Target, a bacterial VapC family toxin of a type II toxin-antitoxin system: MNLLLDTHTLLWFLADSTKLTTAAKSVIEDPANKRWLSPISLLEIAIKIRIDKLRVAEPFDALFPSSLLMNKIELIPILPRHIAPLTALPMYHRDPFDRLIAATAQADDFVLVSADSAFDRYGLARIW

Starting minibinder: SEIIEELEQYREKAKRARKKVEDEEIKFQFKILIYMIEVALLIIKFVDTSDEGIKELIKQMYDVVKETAKELLAEVQ

Modelled complex:
């Protein structure tokens, strides 16, 4: 499967957090699956650290890129098809970051790994 | 616009720097920066600015990308 990790799933996976379900952890760690991250999630993290809305155990540049390389998490090359639906998607998420992640998962048929059941309203495949 | 031109200049500087750098982790840092710039440019170009939430997102992306580019480019020369 091609898995898309949402921002919280990434952070919980890197921290080995108990908030990550056994099912989510199992599919992320399965070598038969591919792990993908949107640059949108990296922008979200960087912005939230800068404005003191997110605290992480390590600085951004110490946590990335090494954690992505070590865990074989690949970055999606974002294209117009991933952004264009932003204005057409229903407002089930107020946060534009979450809407952009949903648009990416729809466009490229990712299986989303996310605790947020609001993504189900877009008709996305989701594991948690 | 000035924002678009500035981001395109940072993208080109980052691409050039990435080609010159030998360290794989630093190369990947430039890849991350380039991809973040490309996302910011796509949002600015494709999403019309009447939404106040999107306007604030654009400002925050611009600020983060600009500061990240300055820091990373300074580290390599």
């Amino acid at each position: 499967m091609n898995l898309l990790l949402d921002t919280h799933t990434l952070l919980w996976f890197l921290a080995d957090s108990t908030k990550l379900t056994t099912a989510a952890k199992s599919v992320i760690e399965d070598p038969a699956n591919k792990r993908w991250l949107s640059p949108i999630s990296l922008l979200e993290i960087a912005i939230k650290i800068r404005i003191d809305k997110l605290r992480v155990a390590e600085p951004f540049d110490a946590l990335f890129p090494s954690s992505l390389l070590m865990n074989k998490i690949e970055l999606i090359p974002i294209l117009p098809r991933h952004i264009a639906p932003l204005t057409a998607l229903p407002m089930y998420h107020r946060d534009p970051f979450d809407r952009l992640i949903a648009a990416t998962a729809q466009a490229d048929d990712f299986v989303l790994v996310s605790a947020d059941s609001a993504f189900d309203r877009y008709g996305l495949a989701r594991i948690w | 616009s000035e924002i678009i031109e500035e981001l395109e200049q940072y993208r080109e500087k980052a691409k050039r720097a990435r080609k010159k750098v030998e360290d794989e982790e630093i190369k990947f840092q430039f890849k991350i920066l380039i991809y973040m710039i490309e996302v910011a440019l796509l949002i600015i170009k494709f999403v019309d600015t009447s939404d106040e939430g999107i306007k604030e997102l654009i400002k925050q992306m611009y600020d983060v990308v600009k500061e990240t580019a300055k820091e990373l480019l300074a580290e390599v020369q």

The site was largely hydrophobic. The binder's second helix ran from target Pro65 past Leu42 and Leu43 to Ile78, Pro80 and Ile83, while its third helix lay against target Ile47, Arg50, Pro96 and Phe97. Every structure and every effect on binding described here was computed, not measured.

## Candidate 1

The mutation was leucine 57 to isoleucine, where the leucine rested on target Pro96 and Phe97. Predicted affinity fell sharply. Isoleucine kept both neighbors, but binder Met61 lost target Leu43, and binder Ile43 traded target Ile83 for Leu100. Branching beside the backbone may have disturbed nearby packing.

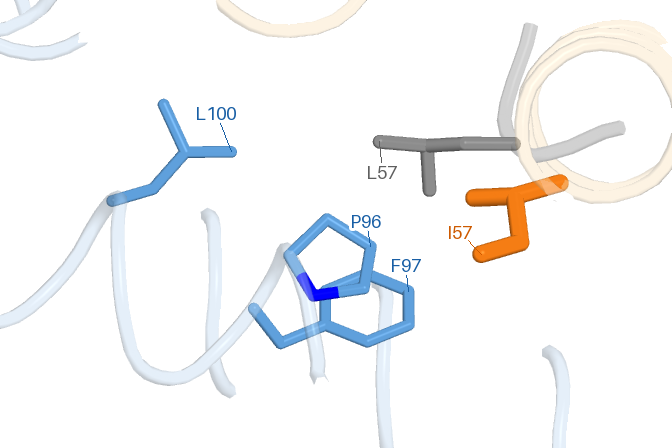
Leucine 57 to isoleucine near target Pro96, Phe97 and Leu100, with the old side chain gray, the new one orange and target residues blue. Dashes in these pictures mark polar contacts in a single prediction; only those that persist from model to model count as bonds in the text.

## Candidate 2

Methionine 61, in contact with target Leu43, was changed to valine. This candidate came out far behind in the prediction. Valine still reached Leu43, but binder Met36 lost target Leu42. A short, branched side chain probably filled the space less well.

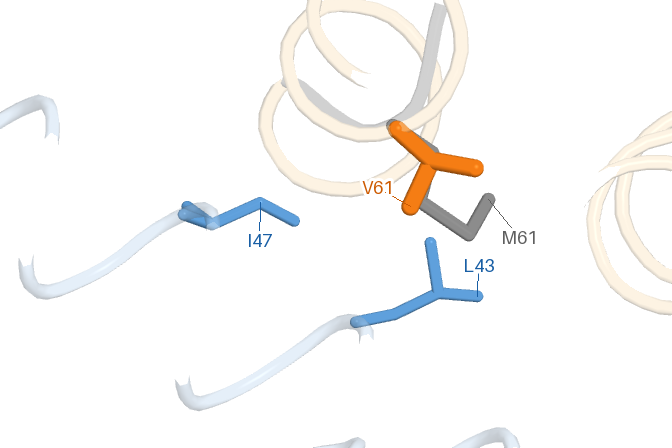
Methionine 61 to valine, with target Leu43 and Ile47.

## Candidate 3

Leucine 57 to tyrosine replaced the side chain on target Pro96 and Phe97 with a ring. It was predicted to diminish binding greatly. Both contacts survived, while binder Met36 left target Leu42. Like isoleucine, tyrosine seemed a poorer match in shape than leucine.

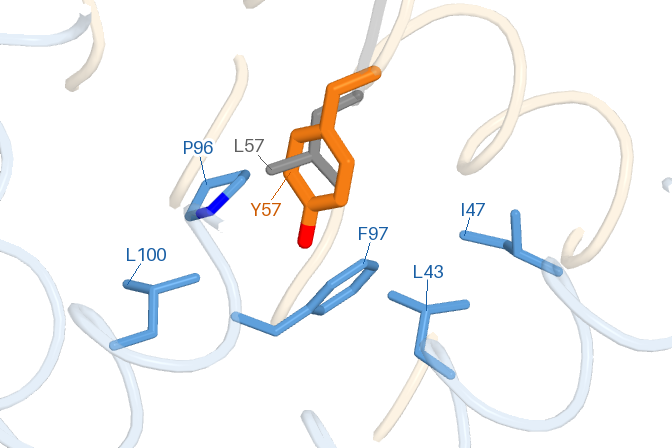
Leucine 57 to tyrosine, with target Pro96, Phe97 and their neighbors.

## Candidate 4

Glutamate 25, which touched target Ser66, became serine. Predicted affinity fell. Serine, apparently too short, made no lasting contact, and binder Glu75 came near target Asp61, a potentially repulsive pairing.

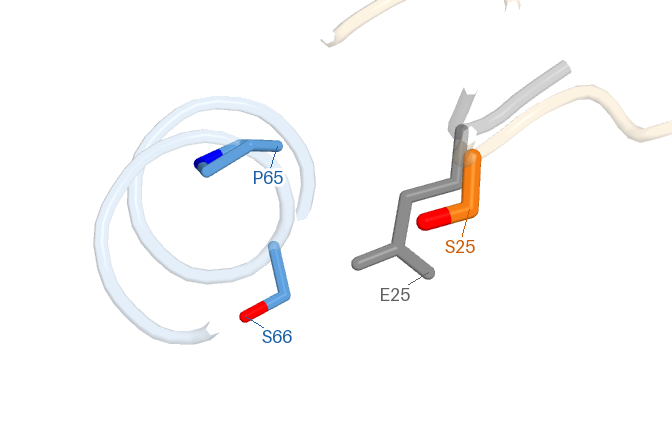
Glutamate 25 to serine, with target Pro65 and Ser66.

## Candidate 5

Valine 47, a loop residue against target Leu86, was mutated to leucine. The change was predicted to boost binding and entered the running best. Leucine held Leu86, binder Phe46 gained target Ala84, and binder Ile43 moved from target Ile83 to Leu100. The extra carbon probably filled this hydrophobic corner better.

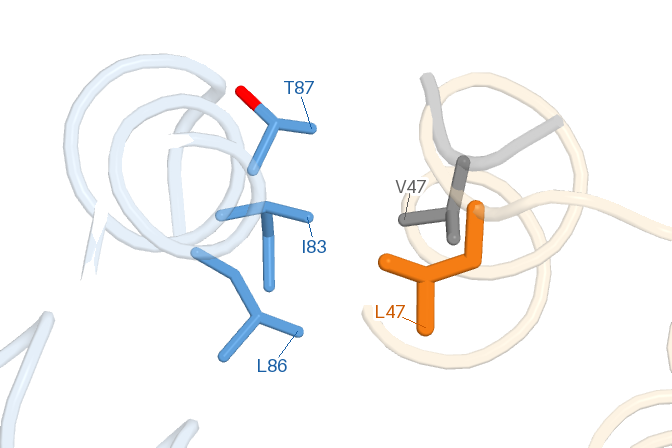
Valine 47 to leucine, with target Ile83, Leu86 and Thr87.

## Candidate 6

Leucine 42 to tyrosine altered a residue nestled among target Ile78, Leu79, Pro80 and Ile83. Predicted affinity fell steeply. Tyrosine missed Leu79, and binder Glu25, Phe28 and Tyr35 lost target Ser66, Leu68 and Ile76, respectively. The ring may have shifted the whole helix.

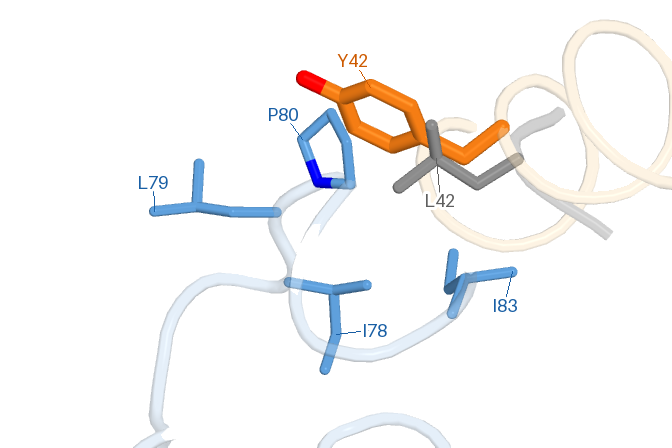
Leucine 42 to tyrosine, with target Ile78, Leu79, Pro80 and Ile83.

## Candidate 7

Isoleucine 32, lying on target Leu42, Pro65 and Leu75, became threonine. The candidate came out behind in the prediction. Threonine gave up Leu42, and binder Phe28 lost target Leu68 and Leu75. A smaller, polar side chain likely suited this oily patch poorly.

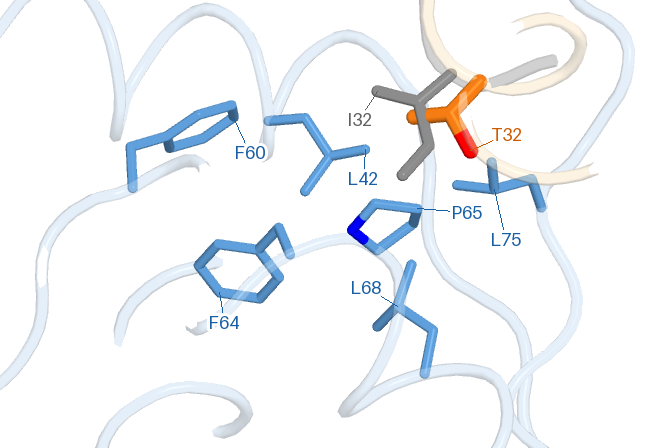
Isoleucine 32 to threonine, with target residues including Leu42, Pro65 and Leu75.

## Candidate 8

Phenylalanine 46 to tyrosine added a hydroxyl to the ring covering target Pro80 and Ala84. Predicted affinity rose, and the mutation joined Leu47 in the running best. Tyrosine also reached target Ile83, although binder Glu25 lost target Ser66. Broader coverage by the ring was a plausible cause, since no hydrogen bond to the target appeared.

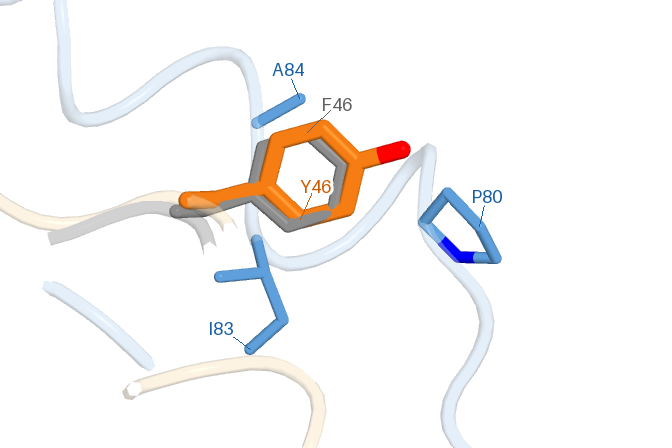
Phenylalanine 46 to tyrosine, with target Pro80, Ile83 and Ala84.

## Candidate 9

Methionine 61, next to target Leu43, was changed to isoleucine. This was predicted to diminish binding severely. As with valine, Leu43 stayed in contact while binder Met36 lost target Leu42; binder Ile43 also regained target Ile83. Both results suggested a need for methionine's long, unbranched chain.

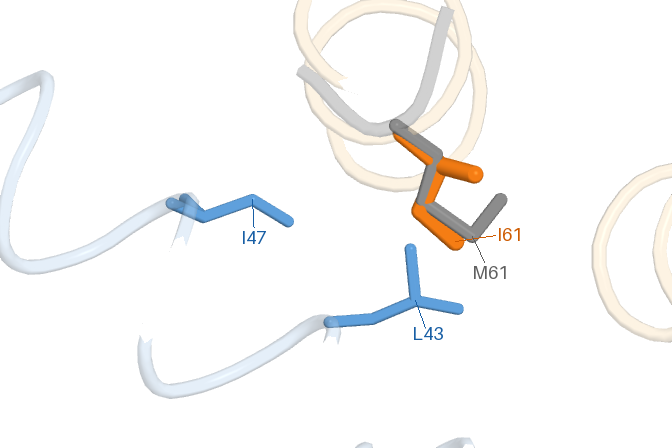
Methionine 61 to isoleucine, with target Leu43 and Ile47.

## Candidate 10

Aspartate 63, which formed a salt bridge with target Arg50, became alanine. Predicted affinity was about the same, and the running best kept aspartate. Alanine only grazed Arg50, and binder Glu71 drew near the similarly charged target Asp61. The bridge evidently added little, perhaps because water competed for its charges.

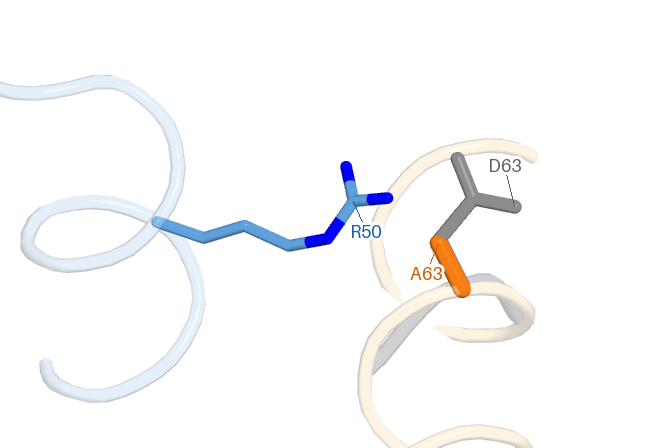
Aspartate 63 to alanine, with target Arg50.

## Candidate 11

Glutamate 38 to threonine changed a residue with no persistent target contact. Predicted affinity fell. Yet threonine touched target Ile78, binder Ile43 gained target Ile83, and binder Val64 gained target Arg50. These contacts did not explain the loss, though threonine is generally less favorable in helices.

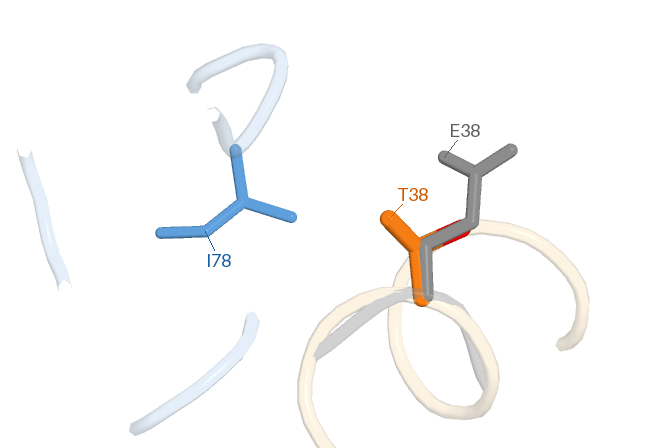
Glutamate 38 to threonine, with target Ile78.

## Candidate 12

Leucine 42, seated among target Ile78, Leu79, Pro80 and Ile83, became phenylalanine. The candidate came out far behind in the prediction. The ring missed Leu79 and Pro80, and binder Tyr46 lost target Pro80 and Ala84, despite gains along the third helix. With no hydroxyl to blame, the ring's shape seemed the likely problem.

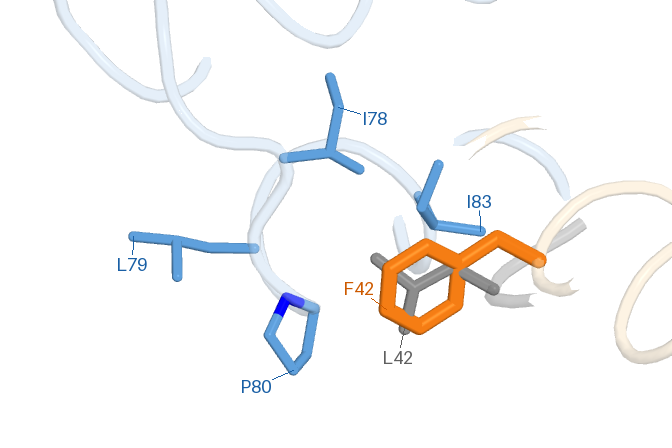
Leucine 42 to phenylalanine, with target Ile78, Leu79, Pro80 and Ile83.

## Candidate 13

Glutamine 29, resting on target Pro65, was mutated to lysine. This came out ahead in the prediction and was carried into the running best. Lysine kept Pro65, and the unchanged contacts left the gain unexplained. Attraction to nearby target Asp61 was possible, but no salt bridge appeared.

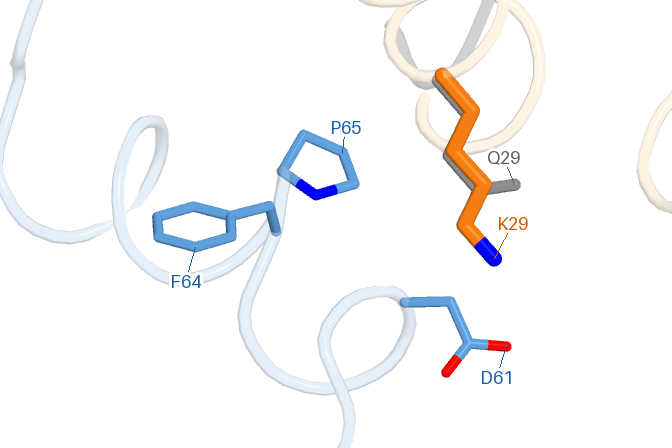
Glutamine 29 to lysine, with target Asp61, Phe64 and Pro65.

## Candidate 14

Leucine 42 to tyrosine was tried with binder Tyr46 and Lys29 now present, the leucine still touching target Ile78, Leu79, Pro80 and Ile83. Predicted affinity fell, less steeply than in candidate 6. Tyrosine kept all those partners, but binder Tyr35 lost target Ile76 and binder Val39 lost target Pro39. The ring seemingly fitted at its neighbors' expense.

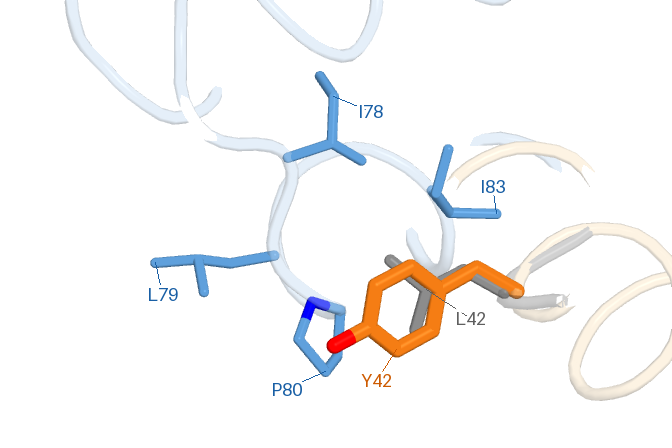
Leucine 42 to tyrosine, with target Ile78, Leu79, Pro80 and Ile83.

## Candidate 15

Leucine 47, by now against target Ile83 and Leu86, became lysine. The mutation was predicted to diminish binding greatly. Lysine had no stable target contact, though binder Ile43 picked up Ile83. Its charge probably favored water over this hydrophobic corner.

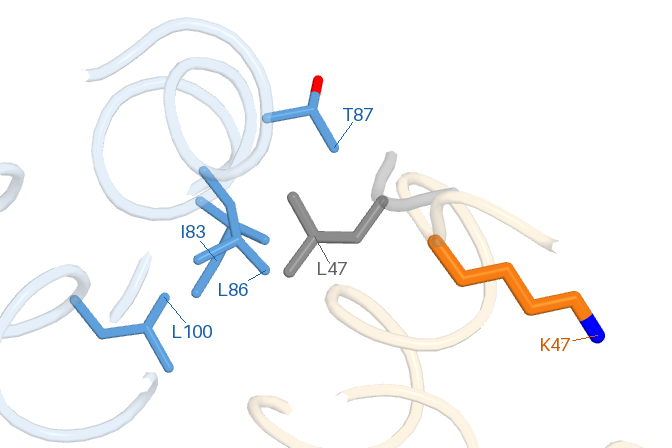
Leucine 47 to lysine, with target Ile83, Leu86, Thr87 and Leu100.

## Candidate 16

Leucine 42 to methionine put a flexible chain where leucine met target Ile78, Leu79, Pro80 and Ile83. Predicted affinity fell sharply. Those contacts remained, but binder Val39 lost target Leu43. Together with the aromatic variants, this suggested that the pocket favored leucine's compact, branched shape over hydrophobicity alone.

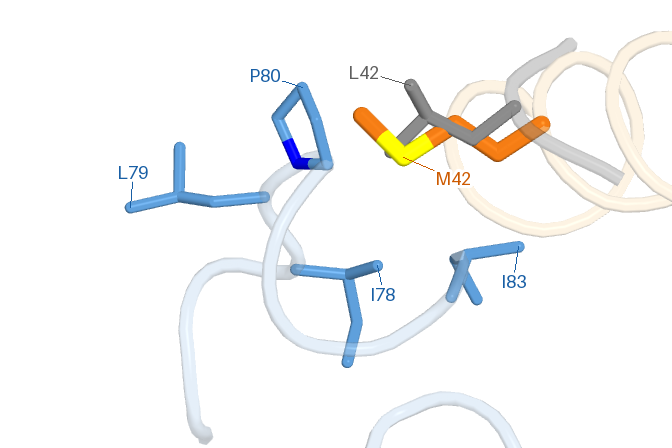
Leucine 42 to methionine, with target Ile78, Leu79, Pro80 and Ile83.

## Candidate 17

Valine 64, which sat on target Ala46 and Ile47, became phenylalanine. This candidate finished far behind in the prediction. The ring touched only Ala46 and was probably too large to settle against the target helix.

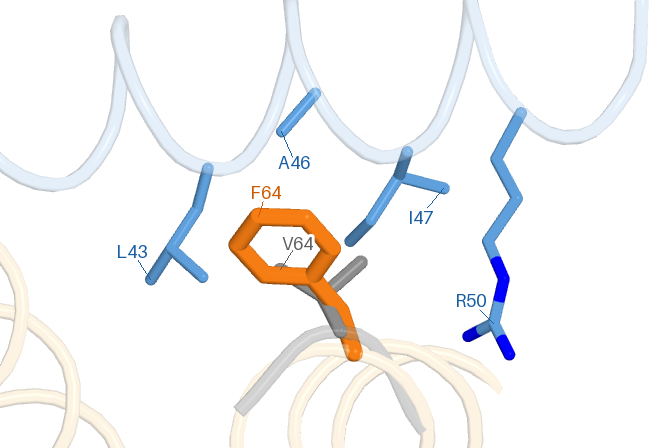
Valine 64 to phenylalanine, with target Leu43, Ala46, Ile47 and Arg50.

## Candidate 18

Glycine 53 to glutamate added a side chain where there had been no regular target contact. Predicted affinity was essentially unchanged, so glycine stayed. Glutamate reached target Pro96, while binder Met36 and Ile43 gained target Phe60 and Ile83, respectively. This position seemed to have room but little to offer glutamate.

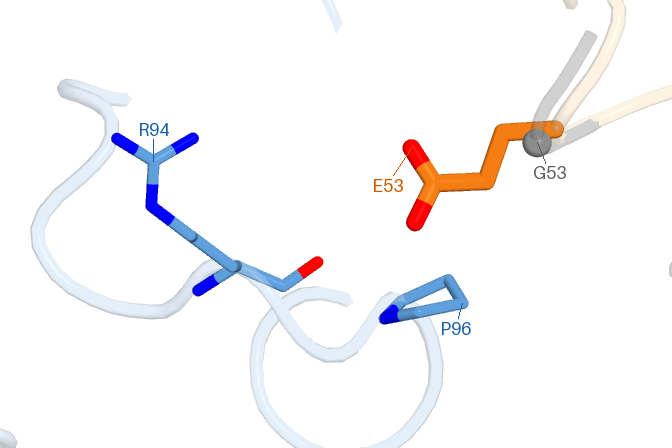
Glycine 53 to glutamate, with target Arg94 and Pro96.

## The final design

Candidate 13 was the overall best, combining valine 47 to leucine, phenylalanine 46 to tyrosine and glutamine 29 to lysine. It came out far ahead of the start in the prediction, with a confidently modelled interface.

Final sequence: SEIIEELEQYREKAKRARKKVEDEEIKFKFKILIYMIEVALLIIKYLDTSDEGIKELIKQMYDVVKETAKELLAEVQ

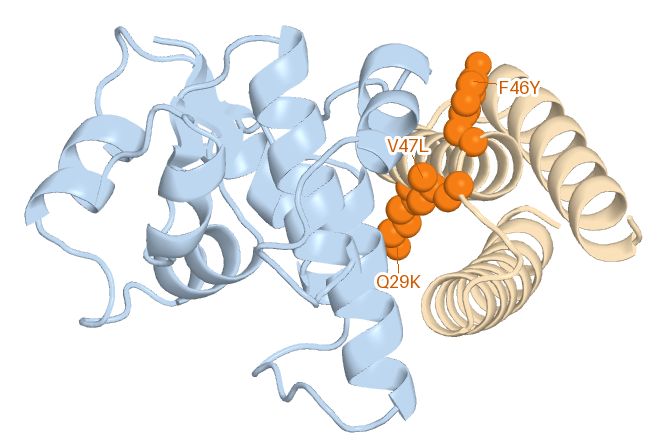
The final complex, with the target pale blue, the binder pale orange and the side chains that differ from the start as orange spheres.

## What the target wanted

The predictions favored closely fitted hydrophobic side chains: binder Leu42 among target Ile78, Leu79, Pro80 and Ile83, binder Leu57 on target Pro96 and Phe97, and binder Met61 on target Leu43. They also preferred binder Ile32 on target Leu42 and Pro65, and a small binder Val64 on target Ala46 and Ile47. Binder Phe28, Tyr35 and Val39 made broad contacts but were never varied.

Predicted gains came from binder Leu47 against target Leu86, binder Tyr46 across target Pro80, Ile83 and Ala84, and binder Lys29 beside target Pro65. Binder glutamates 25 and 38 fared better than their shorter replacements, whereas the salt bridge from binder Asp63 appeared dispensable.

On the binder, the predictions argued against rings at 42, 57 and 64, methionine at 42, branching beside the backbone at 57 and 61, threonine at 32 and lysine at 47. Shape appeared to matter more than simply touching more of the target.